Engineer: The target is the antitoxin HicB from Pasteurellaceae, or possibly one domain of it: MRYYPAVIHDHEKGGYWATFADEEKLTGVTQGEDLTELDEMLEDLLICNVKDYFDEDKYFPDPTEPKVGERLVAMSSQLEAKVLLNNERVKQGLTKKALGELAGLSAVEIGRILNPRYGSKIDAIEKVLIALGKPLKLSLG

The starting design is an 85-residue minibinder: MTLGELLAKKAERPAERDPSLKPIMELFLQSLGGIDKMNKENQISALKHAIEVTKKRIEENKGTEKYEAYKGFLEVLQEVLKEVQ

Backbone model:
């Protein structure tokens, strides 16, 4: 599980708006009426950024170092696994289609695995990582 | 016209003066993706923040290819802020 820092701005009438701290690499603004809603909106904005990077065949950036007062936005372990998968695909110079062929998957199947909004099983993600020669190594923090 | 549409329309002017700025202007507009879903008070605050960040980026990027793009974007942000206040 990774955490991406965000900068929170509060408003005297209540509520918050936010951006990611790494404004050059992670784009967009969002808001929430309370911190719970803001966290949900920031998690969704993070997914939007992941999707943009996957669609452009780009490496998704590592988190910046947290600064005092920044709020940490969670990337789920499933999404992180998809980020690791896509980053390795990009590093190896493979299209999404070529990766599907290498892993023995249909275009629909590889498209789902490389869709950050689609829920994929860990076994399915690992099958593709094995085809890339990079099986998962899991540990507890 | 939404605030995001107004920003995109105003951003056409720097890209027309120098078409090489168009991809960079699009990236800068993406930094305000989601602004149309914010209430007006937060939209104004986000624009003021973007102005301050862009001023900082202008100073940091003197002598680089991004310098003229940041200057153009600052002009856009200031015009839009003036129209919505």
């Amino acid at each position: 599980m990774r955490y991406y820092p965000a900068v929170i701005h509060d408003h005297e009438k209540g509520g918050y708006w936010a951006t990611f701290a790494d404004e050059e690499k992670l784009t967009g603004v969002t808001q929430g009426e309370d911190l719970t809603e803001l966290d949900e909106m920031l998690e969704d904005l993070l997914i939007c950024n992941v999707k943009d990077y996957f669609d452009e065949d780009k490496y998704f950036p590592d988190p910046t170092e947290p600064k005092v007062g920044e709020r940490l936005v969670a990337m789920s372990s499933q999404l992180e696994a998809k980020v690791l998968l896509n980053n390795e695909r990009v590093k190896q110079g493979l299209t999404k289609k070529a990766l599907g062929e290498l892993a023995g998957l249909s275009a629909v199947e590889i498209g789902r695995i490389l869709n950050p909004r689609y829920g994929s099983k860990i076994d399915a993600i690992e099958k593709v990582l094995i085809a890339l020669g990079k099986p998962l190594k899991l540990s507890l923090g | 016209m939404t605030l995001g549409e107004l920003l995109a329309k105003k951003a056409e002017r720097p890209a027309e003066r120098d078409p090489s700025l168009k991809p960079i202007m699009e990236l800068f507009l993406q930094s305000l993706g989601g602004i149309d879903k914010m209430n007006k008070e937060n939209q104004i605050s986000a624009l003021k923040h973007a102005i301050e960040v862009t001023k900082k980026r202008i100073e940091e990027n003197k002598g680089t290819e991004k310098y003229e793009a940041y200057k153009g974007f600052l002009e856009v942000l200031q015009e839009v802020l003036k129209e919505v206040q």

How does it sit?

Analyst: Structures and outcomes here are computed, not measured, with each mutation's effect inferred from the predicted interface. The end of the binder's second helix and the following loop form backbone hydrogen bonds with target Gly28 and Val29. Binder Met38, in that loop, and Asn42, Ser45, Ala46 and His49, on the third helix, gather around target Trp17. Binder Glu41 and Arg57 form salt bridges with target Lys13 and Glu24, respectively.

Engineer: What does binder Ser45 to Ala do?

Analyst: The modelled interaction gets stronger. Alanine gives up the serine's hydrogen bond to target Trp17 but still packs against it, and binder His49 gains packing with target Glu23. A small nonpolar group may suit the ring here. This becomes the working design.

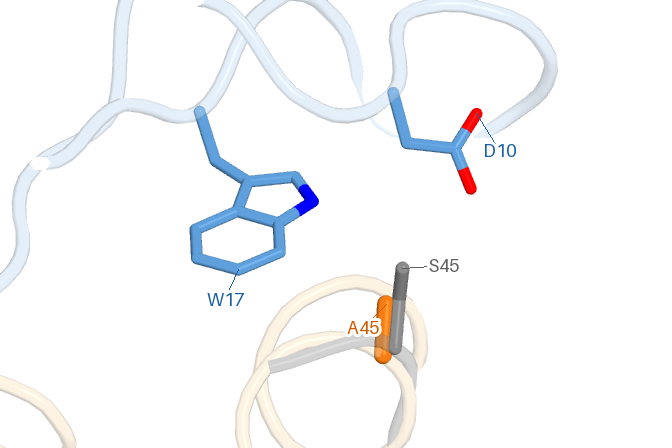
Ser45 to Ala beside target Asp10 and Trp17, with the old side chain gray, the new one orange and target residues blue. Only one of the repeated predictions is pictured each time, with dashes for its possible hydrogen bonds; the discussion ignores those that don't recur across predictions.

Engineer: And binder Leu32 to Met, Gly34 to Val and Ala46 to Tyr?

Analyst: That design ranks far worse, with no reliable placement on the target. Leu32 and Gly34 only graze target Val29, while Ala46 rests against Trp17. Tyrosine might crowd the ring, or valine restrict the loop, but the effects cannot be separated.

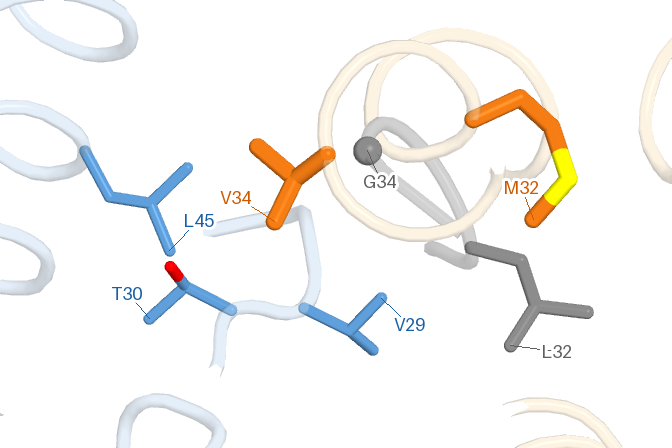
Gly34 to Val and Leu32 to Met, overlaid on the earlier pose, near target Val29, Thr30 and Leu45.

Engineer: What about binder Leu32 to Glu, Ile35 to Leu and Asn39 to Gln?

Analyst: The combination is predicted to be strongly deleterious, and its position on the target is uncertain. It puts a charge near target Val29, reshapes the side chain packed against that valine, and lengthens a loop residue whose backbone bonds to target Gln31. Any could contribute.

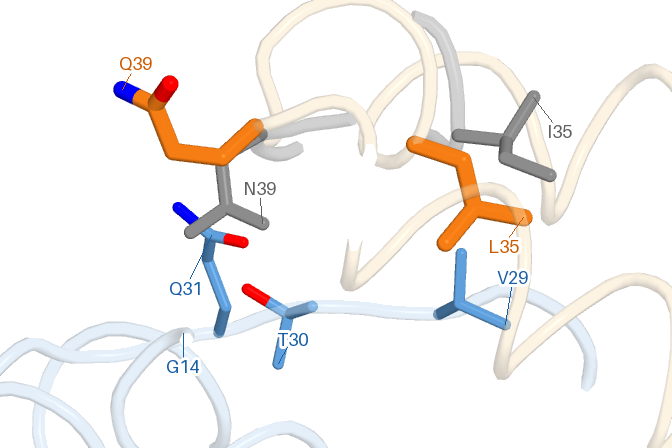
Asn39 to Gln and Ile35 to Leu, overlaid on the earlier pose, near target Val29, Thr30 and Gln31.

Engineer: How do binder Gly33 to Val, Glu41 to Asp and Ala45 to Val fare?

Analyst: A much weaker binder is expected, with no clear docking arrangement. In the working design, Gly33 bonds to target Val29's backbone, Glu41 lies against Lys13, and Ala45 against Trp17. Branched valines may fit poorly, and aspartate has less reach.

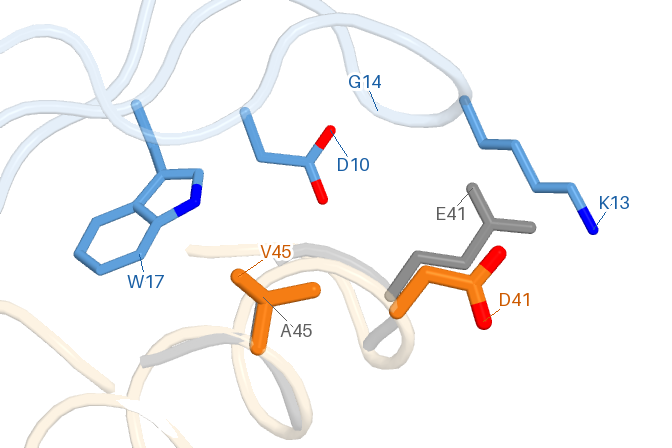
Glu41 to Asp and Ala45 to Val, overlaid on the earlier pose, near target Lys13 and Trp17.

Engineer: And binder Asn39 to Gln alone?

Analyst: It ranks far worse and has no dependable pose, so this mutation could account for the earlier triple's result. Asn39's backbone bond to target Gln31 does not explain it, since glutamine has the same backbone. Perhaps asparagine helps shape the loop.

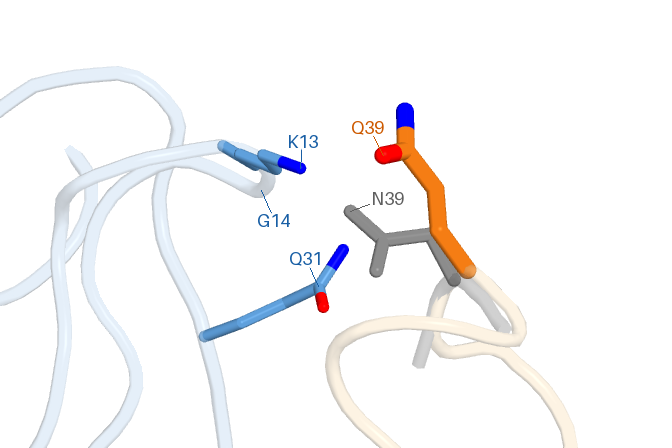
Asn39 to Gln, overlaid on the earlier pose, near target Lys13, Gly14 and Gln31.

Engineer: What happens with binder Gln30 to Arg, Ile35 to Gly and Arg57 to Leu?

Analyst: The modelled interface deteriorates sharply, leaving the placement unresolved. Glycine removes the side chain covering target Val29, and leucine cannot form Arg57's salt bridge with Glu24. Those losses could mask whatever arginine does at position 30, beside target Thr27.

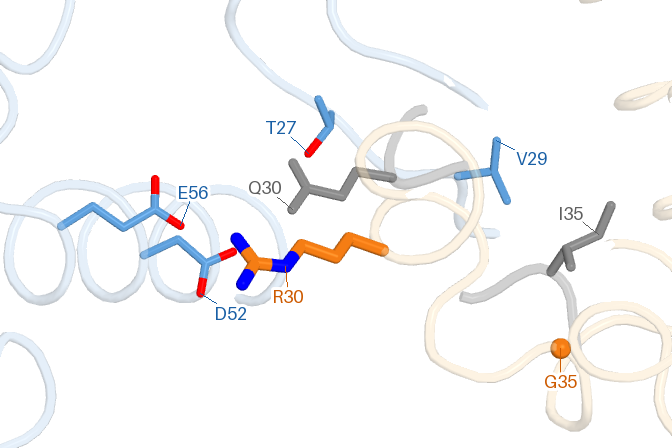
Gln30 to Arg and Ile35 to Gly, overlaid on the earlier pose, near target Thr27, Val29, Asp52 and Glu56.

Engineer: What about binder Met38 to Arg?

Analyst: It is predicted to be highly deleterious, and no convincing complex emerges. Methionine nestles among target Trp17, Val29 and Gln31. That largely nonpolar patch probably accommodates a flexible, oily side chain better than a charged one.

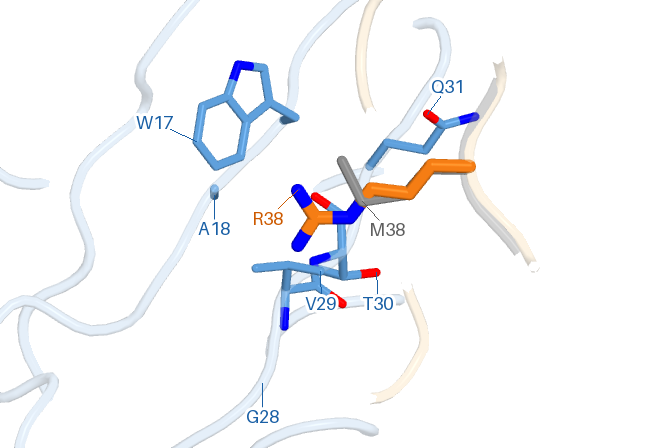
Met38 to Arg, overlaid on the earlier pose, near target Trp17, Val29 and Gln31.

Engineer: And binder Val53 to His?

Analyst: This ranks far worse, without a trustworthy pose. Val53, on the third helix, only brushes target Glu23, so the contacts offer little explanation. A larger, polar ring might disturb the binder's own packing.

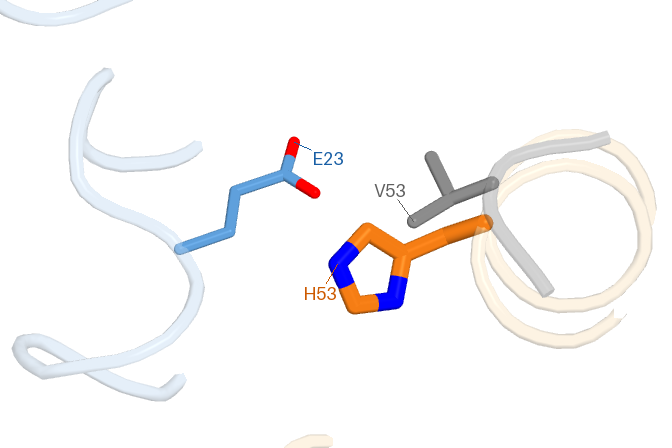
Val53 to His beside target Glu23.

Engineer: What do binder Gln30 to Leu and Gly33 to Leu do?

Analyst: The modelled interaction gets much weaker. The backbone bonds to target Gly28 and Val29 survive, but position 30 stops packing on Thr27, and binder Arg57 loses its salt bridge with Glu24. Keeping those backbone bonds appears insufficient, though neither leucine can be singled out.

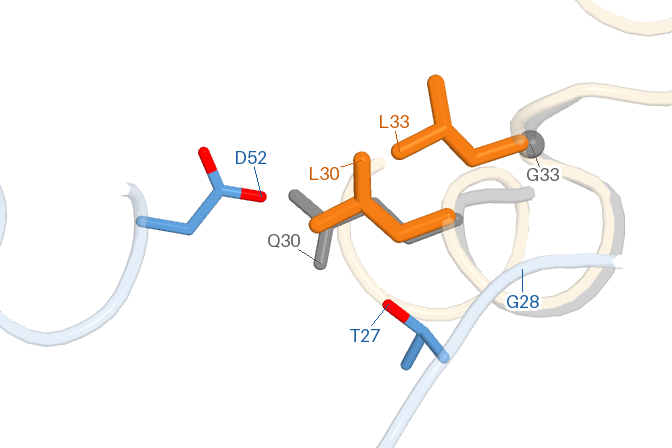
Gln30 to Leu and Gly33 to Leu near target Thr27, Gly28 and Asp52.

Engineer: And binder Gln30 to Lys with Gly33 to Ser?

Analyst: The modelled interface improves. Lysine keeps the packing on target Thr27 and the backbone bond to Gly28, and adds a salt bridge with Glu56. Serine preserves the backbone bond to Val29. A long, positive side chain plausibly suits this acidic edge of the target. Both mutations join Ala45 in the working design.

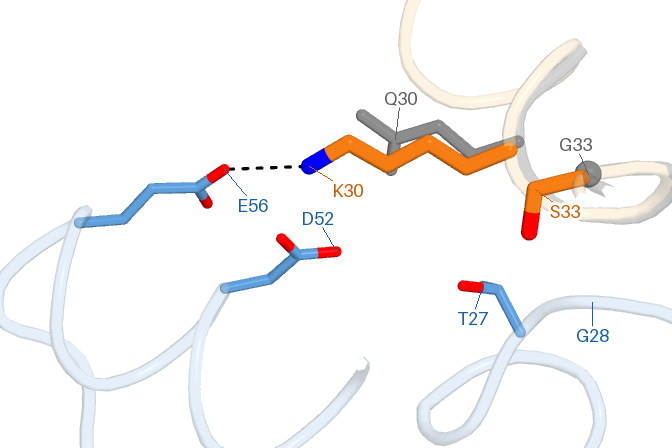
Gln30 to Lys and Gly33 to Ser near target Thr27, Gly28, Asp52 and Glu56.

Engineer: What if binder Lys30 goes back to Gln, keeping Ser33?

Analyst: A weaker binder is expected. Glutamine still touches target Thr27, but the salt bridge with Glu56 and the backbone bond to Gly28 disappear. This isolates a contribution from lysine, which stays.

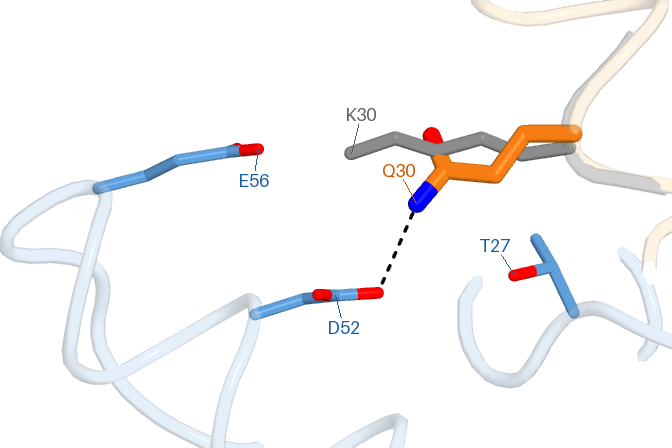
Lys30 to Gln near target Thr27, Asp52 and Glu56.

Engineer: How about binder Ser31 to Gly, Ala46 to Leu and Val53 to Leu?

Analyst: The design ranks far worse, and its docking is uncertain. Ser31 lightly touches target Thr27, Gly28 and Val29, and glycine could loosen its helix. The leucines add bulk beside target Trp17 and Glu23. The cause remains ambiguous.

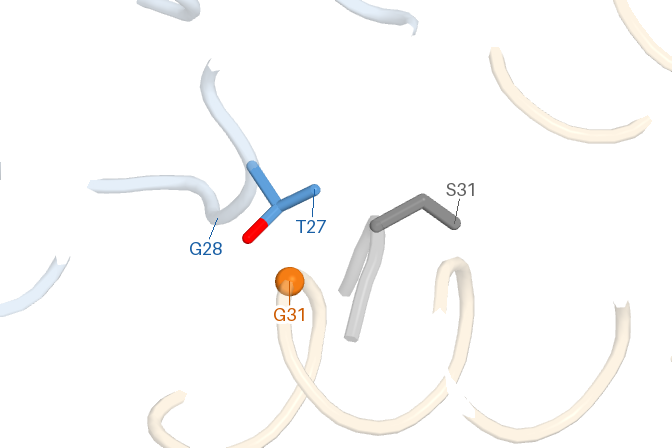
Ser31 to Gly, overlaid on the earlier pose, near target Thr27 and Gly28.

Engineer: And binder Met38 to Asn, Glu41 to Pro and Arg57 to Gln?

Analyst: Together they are predicted to be severely deleterious, with no settled pose. Asparagine is short and polar for the patch around target Trp17, and glutamine lacks the charge that pairs with Glu24. Glu41 now only skims target Lys13, but proline could alter the third helix.

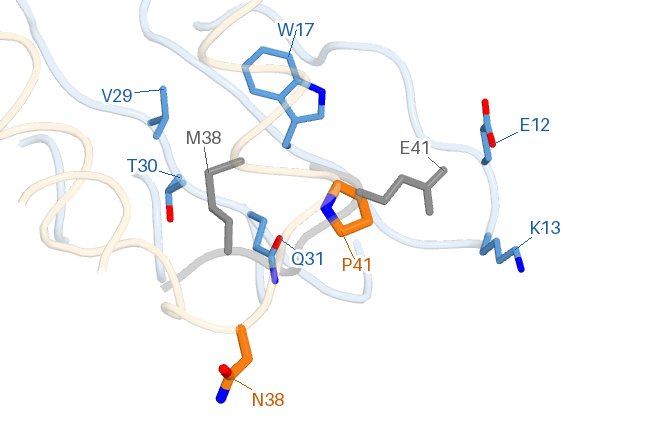
Met38 to Asn and Glu41 to Pro, overlaid on the earlier pose, near target Lys13, Trp17, Val29 and Gln31.

Engineer: What about binder Lys37 to Gln and Met38 to Asp?

Analyst: The modelled interaction becomes far weaker, with no credible placement. Lys37 has little contact with target Gln31, so I suspect the aspartate, which puts a charge where methionine covers Trp17 and Val29. That fits the other Met38 results, although this pair does not isolate it.

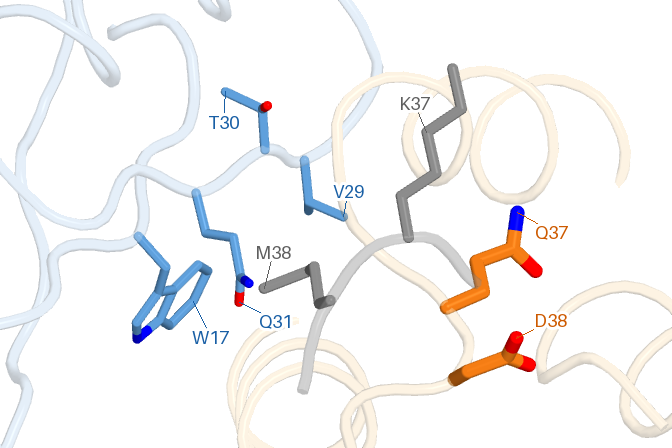
Met38 to Asp and Lys37 to Gln, overlaid on the earlier pose, near target Trp17, Val29 and Gln31.

Engineer: And binder Lys37 to Glu, Asn39 to Phe and Ala45 to Lys?

Analyst: That ranks far worse, and the complex is poorly defined. Near target Gln31, the loop has a charge reversed and loses its asparagine, while a long, charged side chain replaces alanine against Trp17. Either region could be responsible.

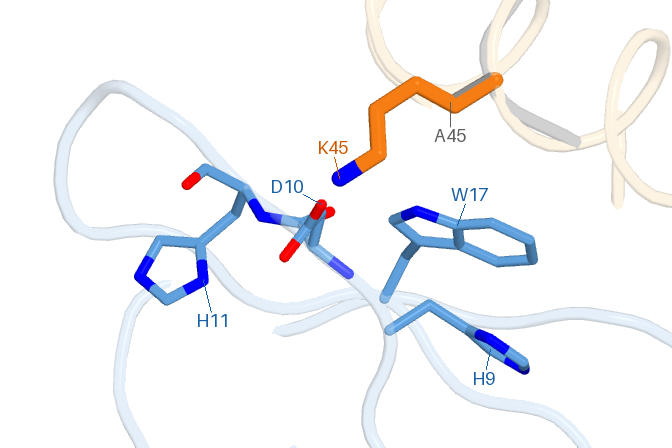
Ala45 to Lys, overlaid on the earlier pose, near target His9, Asp10, His11 and Trp17.

Engineer: What comes of binder Asn39 to His and His49 to Tyr?

Analyst: A far weaker binder is expected, despite added contacts. His39 keeps the backbone bond to target Gln31, packs against it, and adds hydrogen bonds to Gln31 and Glu33. Tyr49 retains the Trp17 packing and Glu23 hydrogen bond, trading packing on Glu23 for His9. These contacts do not explain the drop.

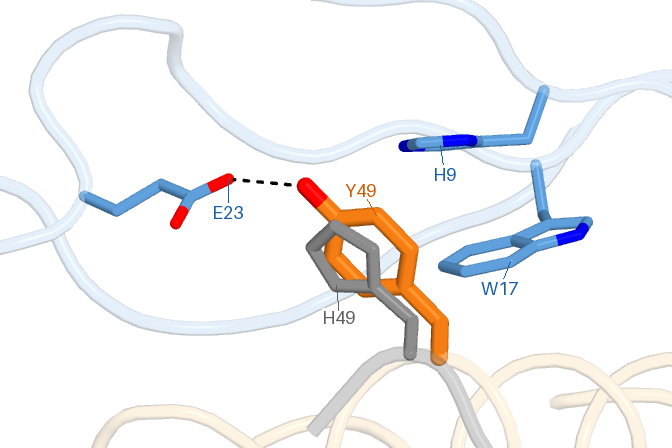
His49 to Tyr near target His9, Trp17 and Glu23.

Engineer: And binder Ala46 to Gly?

Analyst: The modelled interface deteriorates. Without the methyl group, position 46 hardly reaches target Trp17, although binder Met38 picks up contact with Thr30. The lost packing, or glycine's tendency to loosen helices, probably outweighs that.

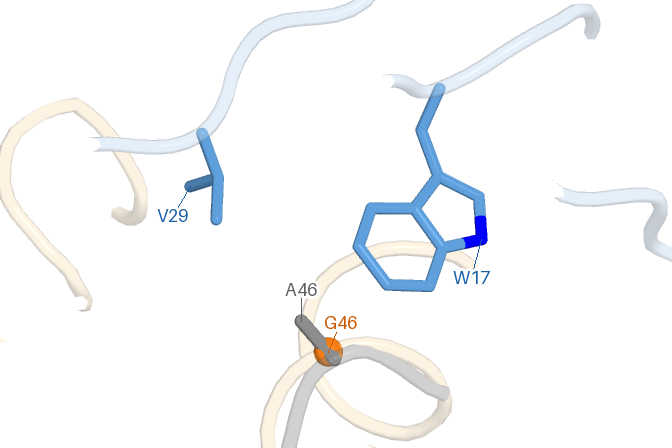
Ala46 to Gly beside target Trp17 and Val29.

Engineer: What about binder Ala46 to Trp?

Analyst: It ranks far worse. Tryptophan touches both target Trp17 and Val29, but binder His49 stops packing on Glu23. Binder Lys30 loses its backbone bond to Gly28 and ends up near target Lys58, a like charge. The bulky ring seems to displace the surrounding interface, suggesting that alanine is about the size this spot accepts.

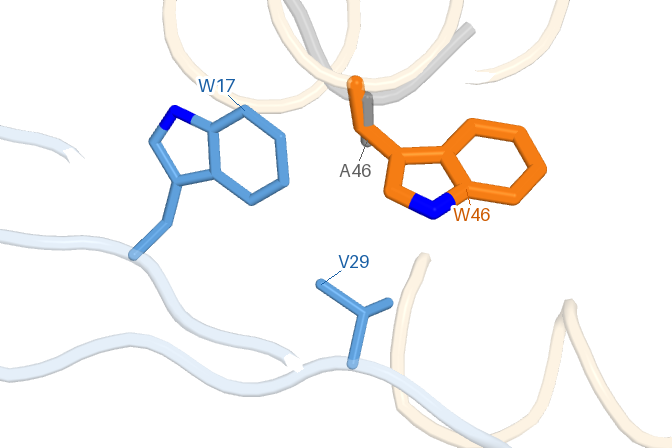
Ala46 to Trp beside target Trp17 and Val29.

Engineer: And binder Pro14 to Val, Glu26 to Lys and Ala45 to Ser?

Analyst: The set is predicted to be beneficial and enters the working design. Positions 14 and 26, in the first and second helices, make no sustained target contact before or after. Ser45 regains its hydrogen bond to target Trp17 and packs on His11, while binder Asn42 gains a hydrogen bond to His11. Yet alanine outranked serine earlier, so either the context matters or the other mutations help indirectly.

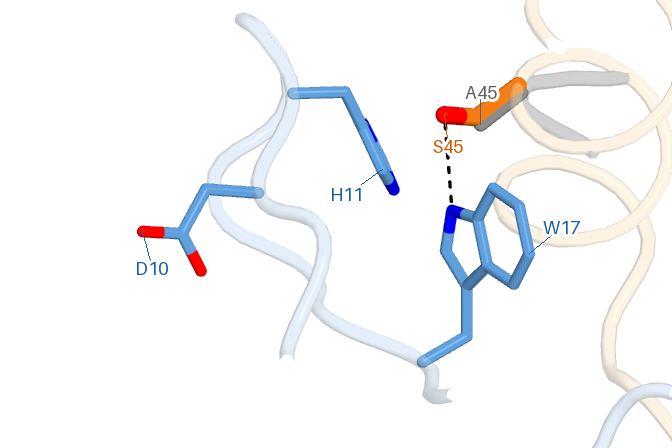
Ala45 to Ser near target Asp10, His11 and Trp17.

Engineer: Which design comes out best overall?

Analyst: That one, which ranks far better than the start and has a confidently predicted interface. It carries Pro14 to Val, Glu26 to Lys, Gln30 to Lys and Gly33 to Ser, with Ser45 restored: MTLGELLAKKAERVAERDPSLKPIMKLFLKSLSGIDKMNKENQISALKHAIEVTKKRIEENKGTEKYEAYKGFLEVLQEVLKEVQ

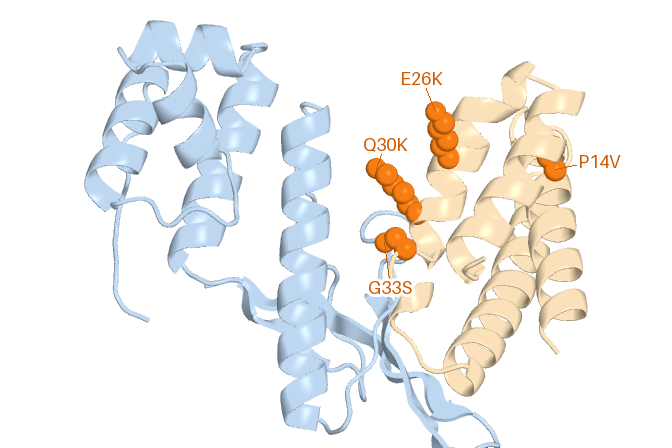
The final complex, with the target pale blue, the binder pale orange and side chains that differ from the start as orange spheres.

Engineer: What does this target want from a binder?

Analyst: The predictions favor a close fit around target Trp17: nonpolar methionine at binder position 38, alanine at 46, and a small serine or alanine at 45. The best design adds polar contacts from Asn42 to target His11, Gln31 and the backbone of Tyr16, and from His49 to Glu23.

They also favor lysine at binder position 30, which ends up pairing with target Asp52 and Glu56. Backbone bonds from positions 30 and 33 hold target Gly28 and Val29, with Ile35 packed on that valine. Arg57 rests against target Glu24, though it is never changed alone.

Binder Asn39 and Val53 seem best kept, although their contacts do not show why. The predictions argue against charge at 38, against glycine or bulk at 46, and against trusting extra contacts alone as a sign of a better interface.